# Side-chain replacements in a minibinder against a ribbon-helix-helix protein

The target was a predicted DNA-binding protein from Pseudomonadota containing a ribbon-helix-helix (RHH) domain.

Target sequence: MKKRSVTLQGHSTSVSVEEPFWQELKRMAAAGNLSLSQLISGIDEARGTENLSSALRLAVLQDLKTRLETSALT

Starting binder sequence: SPEEEQERAGRLARAVARFIRENPNPSERELEEHLRRVRREVAGSPPMERGMAIFLRAVIDVAGARLAPRVVRRLRELAQELARKAAQ

Modelled complex:
């Protein structure tokens, strides 16, 4: 597991997620015309008491589930 | 410009996240006003519509246990609406 630095609200924060999740976060950001920092910052703001890495993994899981459902309808 | 649209998208995503954090059980009027603003700000831009749909789904799963069920339902419905619009 690799730590990565991202700038959130003007300061650097270390994020630790497995590489496949990191790649999916990049894909999600690109698909939505958001920078990776913007996507992570929004999830960080919304997460409440949940650990940031856990929140990011949940976001990836939900995106993949939605994409599978959408793909089945086309 | 694409950079200006991305910055607008980022500001809107952060506004939505802040609304969710600060208003887990808003009045119907507060919720409707916020959702109407989101619709207005992404209207006519498939990239912003797609991005907001992706973002809403992500934060619903992350924050949903703290939100009133009706709020979760309305956010999910908006995400579906925006995804459909972006695909047209």
């Amino acid at each position: 597991m690799k730590k990565r630095s991202v700038t959130l609200q003007g300061h650097s924060t270390s994020v630790s997620v497995e590489e496949p999740f990191w790649q999916e976060l990049k894909r999600m950001a690109a698909a939505g015309n958001l920078s990776l920092s913007q996507l992570i910052s929004g999830i960080d703001e919304a997460r409440g008491t949940e650990n940031l890495s856990s929140a990011l993994r949940l976001a990836v899981l939900q995106d993949l589930k939605t994409r599978l459902e959408t793909s089945a309808l086309t | 410009s694409p950079e200006e649209e991305q910055e607008r998208a980022g500001r809107l995503a952060r506004a939505v996240a802040r609304f969710i954090r600060e208003n887990p059980n808003p009045s119907e009027r507060e919720l409707e006003e916020h959702l109407r603003r989101v619709r207005r700000e992404v209207a006519g831009s498939p990239p912003m519509e797609r991005g907001m749909a992706i973002f809403l789904r992500a934060v619903i799963d992350v924050a949903g246990a703290r939100l009133a069920p009706r709020v979760v339902r309305r956010l999910r419905e908006l995400a579906q609406e925006l995804a459909r619009k972006a695909a047209q």

Nothing was measured in a lab, so every structure and every effect described here is a computed prediction.

## Round 1: Q6N and A17Y

Q6N with A17Y was predicted to strongly disfavor complex formation. In the binder's first helix, Q6 had touched target N33, L34 and S35 and made a backbone hydrogen bond to Q38, while A17 had rested against target G42, E45 and A46. The variant could not be placed reliably. Tyrosine may have been too big for alanine's space, though Q6N could also have contributed. The starting design remained the current lead.

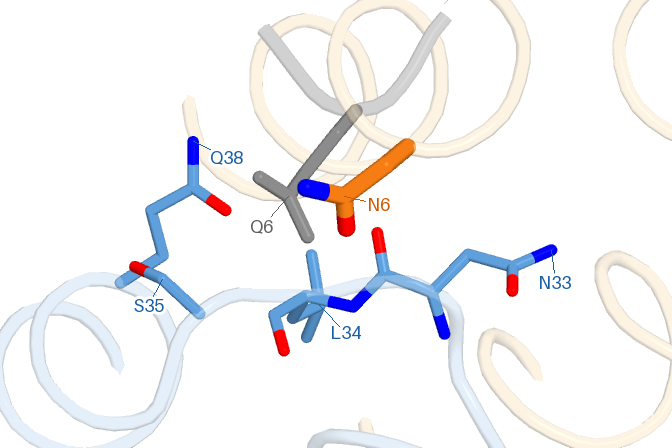
Q6N near target N33, L34, S35 and Q38, with the old side chain gray, the new one orange and target residues blue. In every panel, a dashed line is a polar contact in that particular model; only those that persist from model to model count as bonds in the text.

## Round 2: A17H and A58L

Predicted binding under A17H and A58L was severely impaired. Both alanines had faced target helices, with A58, in the binder's third helix, against target A59. No dependable pose emerged, perhaps because larger side chains held these closely fitted helices apart.

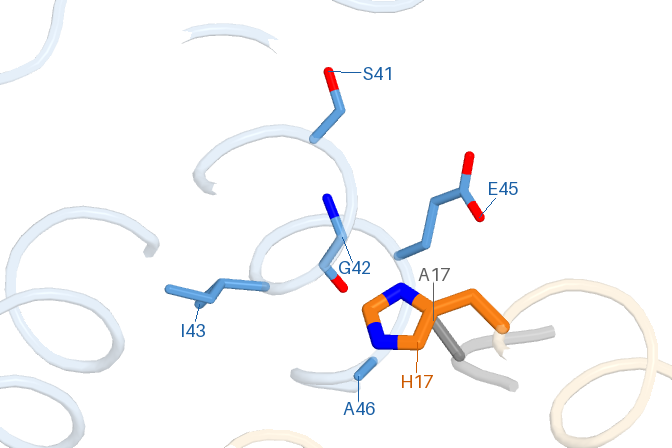
A17H beside target G42, E45 and A46.

## Round 3: G10H and A58F

Under G10H and A58F, modelled affinity moved sharply downward. H10 reached target Q38, and F58 traded target A59 for M28, L39 and D63. Meanwhile, binder Q6 lost its hydrogen bond and binder I54 lost target M28. The added bulk seemed to make new contacts at the expense of existing ones.

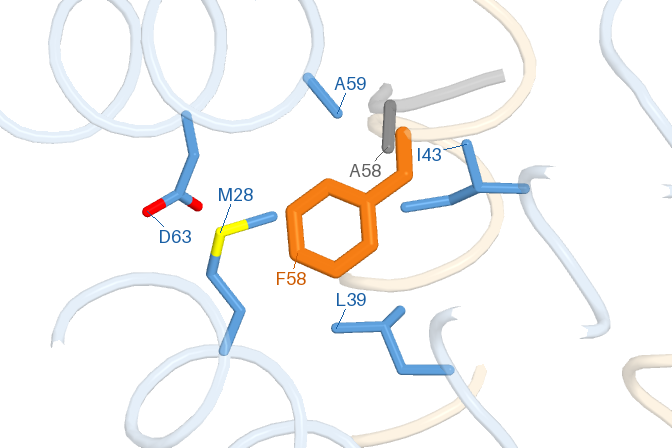
A58F among target M28, L39, A59 and D63.

## Round 4: A9L and A17G

The predicted effect of A9L and A17G was stronger binding, and this variant became the current lead. L9 settled against L34 in a target loop that alanine had only grazed. G17 kept just faint contact with target G42, E45 and A46, but binder R14 gained contact with target E45, R21 hydrogen-bonded to that residue's backbone, and F55 reached target I43. Removing a methyl group may have let the helices sit closer, although neither replacement was tested alone.

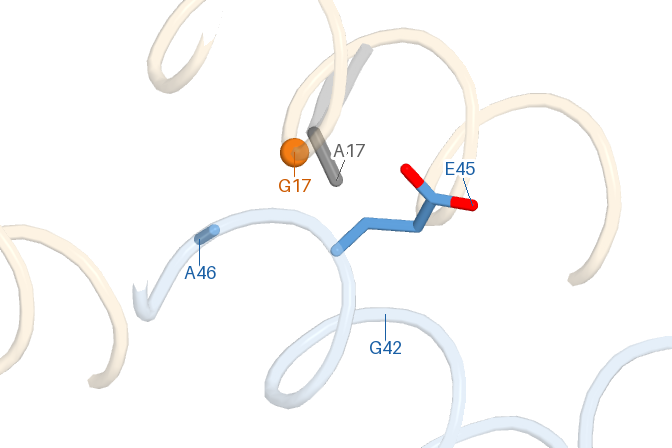
A17G facing target G42, E45 and A46.

## Round 5: R57Q

R57Q had no appreciable effect on computed binding and was not kept. Both side chains lay against target T66, suggesting that this third-helix contact did not need a positive charge.

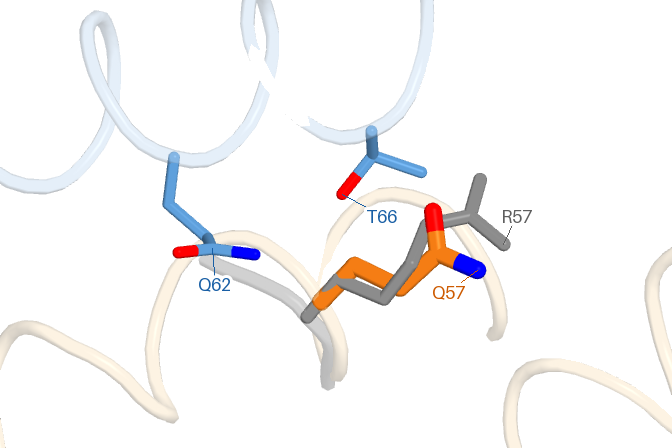
R57Q near target Q62 and T66.

## Round 6: I54L and V59A

With I54L and V59A, predicted binding went up, and both joined the current lead. Binder position 54 shifted from target A31 to M28, whose flexible, nonpolar side chain suits leucine. V59 had pressed against target I43 and A46, whereas alanine only brushed A46. Either a better fit at 54 or less crowding at 59 could explain the gain.

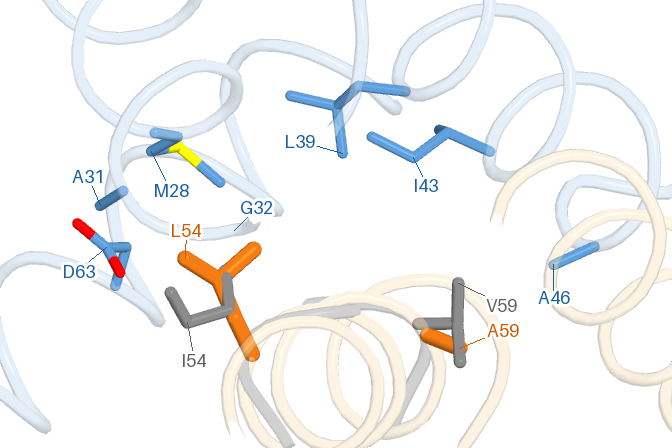
I54L and V59A with target M28, A31, I43 and A46.

## Round 7: L9R and L54F

In the prediction, L9R with L54F heavily disfavored complex formation. R9 hydrogen-bonded to the backbone of target N33 but gave up L34, and F54 spread from target M28 onto A31 and G32. Binder V62 gained target I43, yet binder Q6, P47 and F55 each lost a contact. The ring may have pushed its neighbors away, or arginine may have suited the loop poorly.

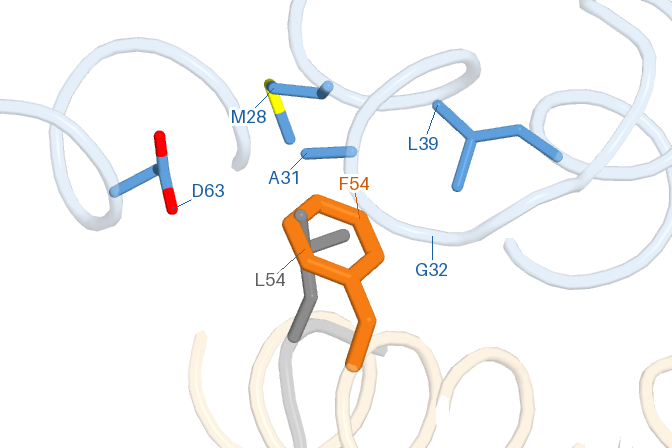
L54F beside target M28, A31 and G32.

## Round 8: Q6F and R21Y

Modelled binding under Q6F and R21Y was greatly impaired. Q6 had held the target around N33, L34 and Q38, while R21 had formed a salt bridge and a hydrogen bond with target E45. With aromatic rings at both of these first-helix sites, the pose was too uncertain to show which mattered.

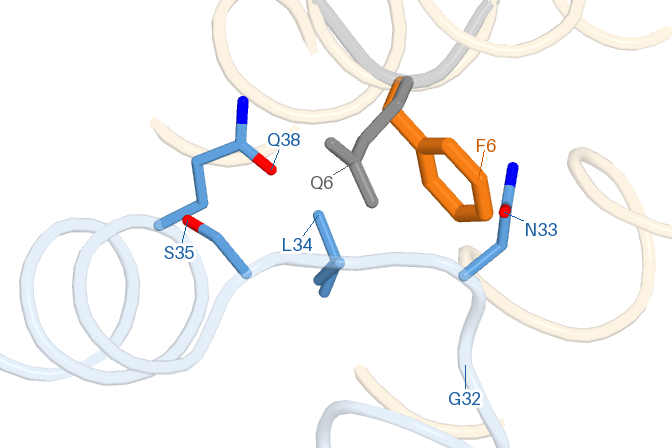
Q6F near target N33, L34 and Q38, with the variant laid onto the earlier design's pose.

## Round 9: I20L and V62F

Under I20L and V62F, predicted affinity fell steeply. Binder position 20 lost its light touch on target A46. F62 kept valine's target partners, R47 and A55, and added I43, A46, L58 and A59, but binder R66 lost its hydrogen bond to the backbone of target R47. A broader contact patch did not ensure a better design.

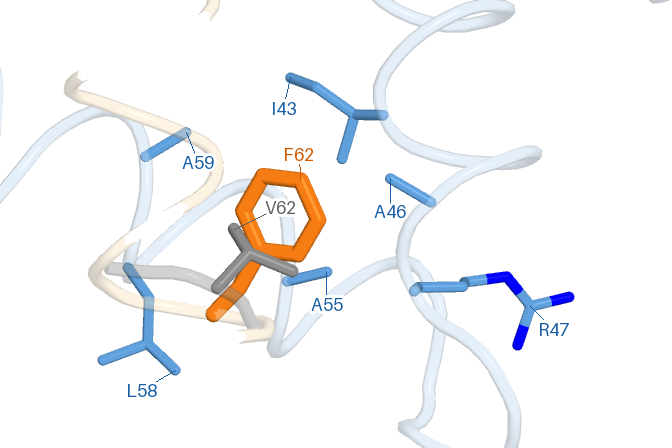
V62F among target I43, A46, R47, A55, L58 and A59.

## Round 10: L9F and R66V

The expected effect of L9F and R66V was much weaker binding. L9 had lain against target N33 and L34. R66 had hydrogen-bonded to the target backbone at A46 and R47 and paired with E50, none of which a valine side chain can do. That loss was a plausible cause, but there was no reliable pose to confirm it.

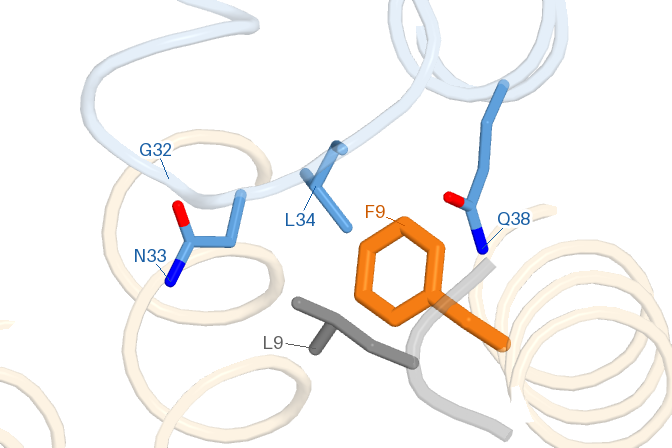
L9F near target N33, L34 and Q38.

## Round 11: D61G

D61G improved predicted binding and entered the current lead. In the third helix, aspartate had sat against target Q62, while glycine only skimmed L58 and Q62. Because this replacement came alone, the gain was its own. It may have spared the cost of partly burying a charge that had no salt-bridge partner.

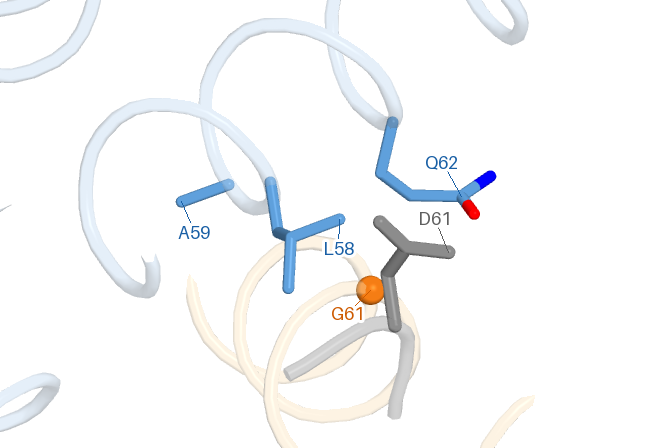
D61G facing target L58, A59 and Q62.

## Round 12: R21L and L54V

With R21L and L54V, computed binding stayed about level, and neither was kept. L21 gave up the salt bridge and hydrogen bond to target E45, while V54 retained target M28 and exchanged A31 for G32. New contacts from binder A58 and V62 to target I43, and from binder I60 to target Q62, may have compensated.

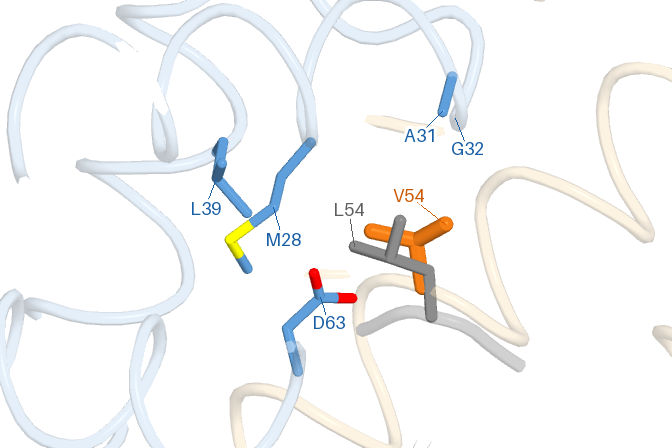
L54V beside target M28, A31 and G32.

## Round 13: L9P and F55I

L9P with F55I was predicted to leave complex formation essentially unaffected, so the current lead stood. P9 largely let go of the target loop, while I55 moved from target G42 and I43 to L34 and L39. Binder R14 gained a hydrogen bond to target S41, and binder G51 a backbone one to target G32. These may have offset proline's usual cost in a helix.

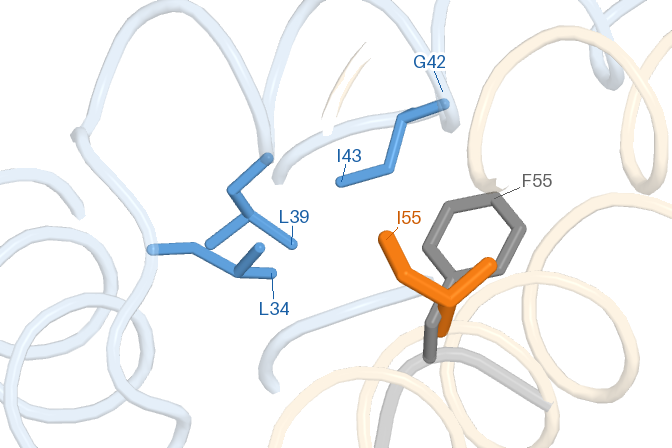
F55I among target L34, L39, G42 and I43.

## Round 14: R21G and R57L

Predicted binding under R21G and R57L was roughly preserved, and the pair was not carried forward. L57 still touched target T66. G21 lost arginine's bonds to target E45, though binder R18 moved against that residue. As in round 12, the salt bridge appeared dispensable.

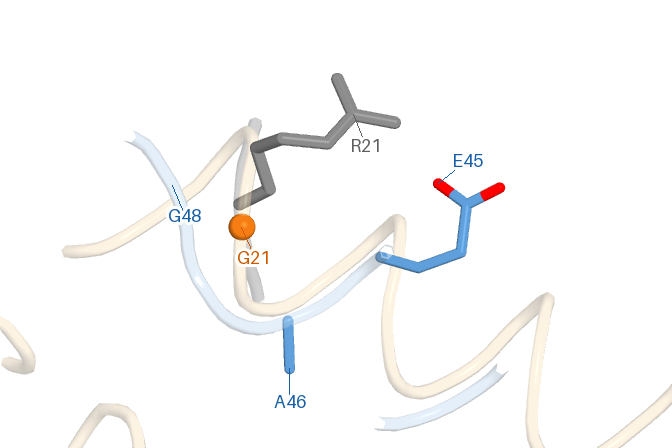
R21G near target E45, A46 and G48.

## Round 15: L9S and G17L

Under L9S and G17L, modelled affinity dropped a long way. S9 scarcely reached target L34. L17 pressed against target G42, E45 and A46, and binder R14 lost target Q9, S41 and E45. This resembled round 4 in reverse, consistent with bulk at 17 holding the helices apart, although position 9 again changed too.

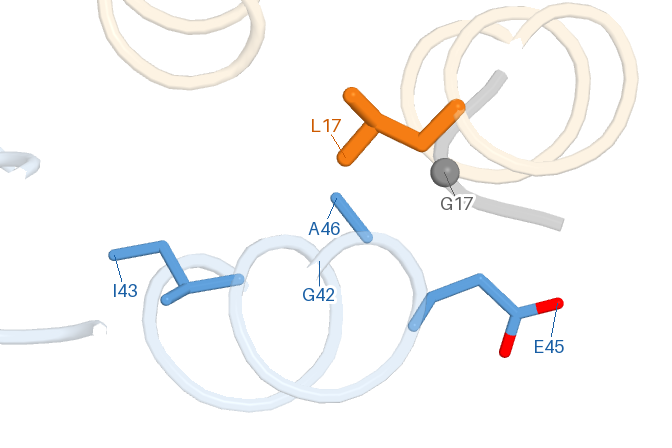
G17L facing target G42, E45 and A46.

## Round 16: Q6R

The predicted effect of Q6R was binding neither noticeably stronger nor weaker, and Q6 stayed. Arginine lost target N33 but kept L34 and the backbone hydrogen bond to Q38, a kind of bond that need not depend on a particular side chain.

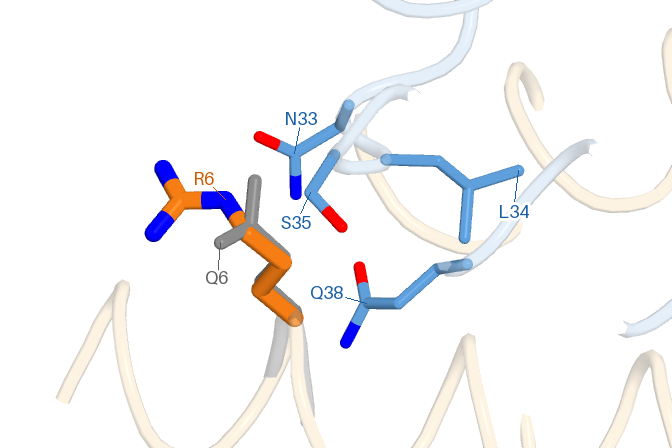
Q6R beside target N33, L34 and Q38.

## Round 17: L9F and R66E

L9F with R66E greatly weakened computed binding. F9 kept target L34 but lost N33, and E66 made no lasting contact. Glutamate cannot donate hydrogen bonds to the backbone carbonyls of target A46 and R47, which could explain the drop. However, both replacements of R66 came with L9F, so their effects could not be separated.

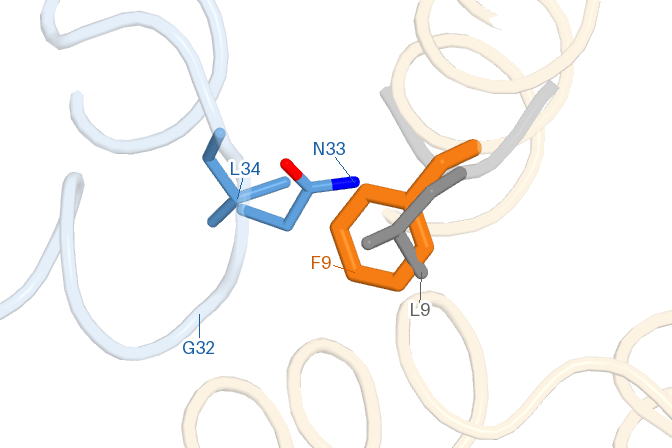
L9F beside target G32, N33 and L34.

## Round 18: G10A and V62F

With G10A and V62F, predicted binding held about steady, leaving the current lead in place. A10 leaned on target Q38, where binder Q6 exchanged its hydrogen bond for a simple contact. F62 gained target I43 and L58 and lost A59. Unlike in round 9, binder R66 kept its hydrogen bonds, so tolerance for this ring may have depended on its surroundings, or I20L may have caused the earlier drop.

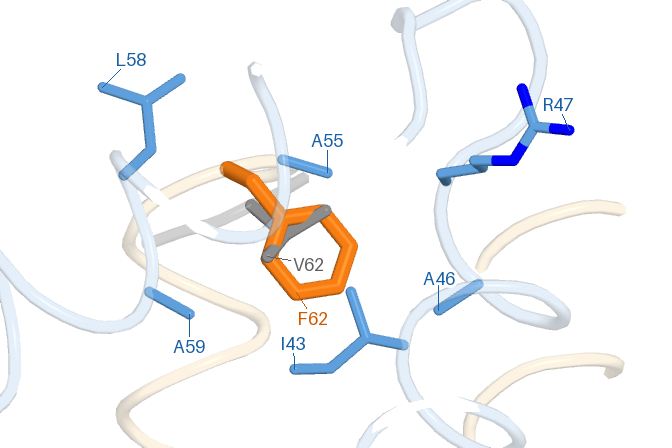
V62F with target I43, A46, R47, A55 and L58.

## Round 19: R14N and G61H

R14N with G61H left modelled complex formation much the same, and neither was adopted. N14 lost target Q9 but kept E45 and hydrogen-bonded to S41 and the backbone of G42. H61 rested against target L58 and Q62. That a histidine fitted suggested aspartate's drawback had been charge more than size.

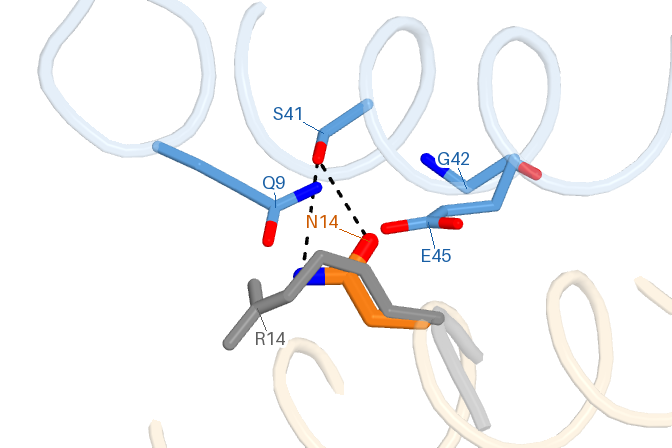
R14N near target Q9, S41, G42 and E45.

## The final design

The best design was the lead from round 11, carrying A9L, A17G, I54L, V59A and D61G. It was predicted to bind far better than the start, with a confidently modelled interface.

Final binder sequence: SPEEEQERLGRLARAVGRFIRENPNPSERELEEHLRRVRREVAGSPPMERGMALFLRAAIGVAGARLAPRVVRRLRELAQELARKAAQ

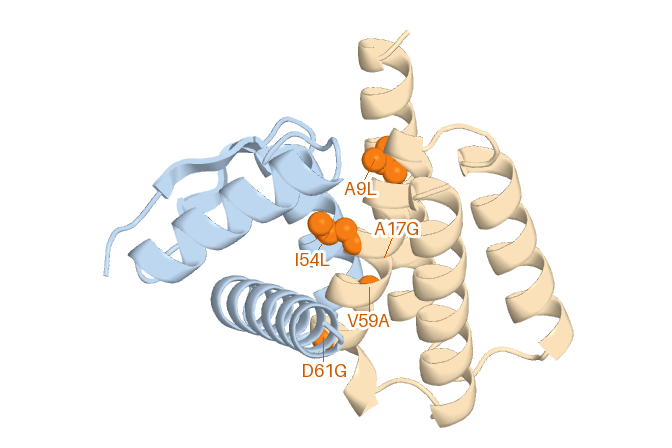
The final complex, with the target pale blue, the binder pale orange and side chains that differ from the start as orange spheres.

## What this target wants from a binder

The predictions favored two binder helices lying close against the target. On the first, Q6 and L9 met target N33 and L34, and glycine at 17 faced target G42, E45 and A46, flanked by R14 and R21 reaching target E45. Arginine served about as well at 6, and positions 14 and 21 tolerated some paired replacements.

On the third helix, the predictions favored a medium nonpolar residue at 54 against target M28, nonpolar residues at 55 and 62, alanines at 58 and 59, and glycine over aspartate at 61. R66 supplied hydrogen bonds to the target backbone, while position 57 was permissive.

The predictions argued against bulk at 17 or 58, aromatic rings at 6, 9 or 54, and losing R66, although each of these warnings came from paired replacements. Overall, making room at tight spots fared better than adding large side chains to gain contacts.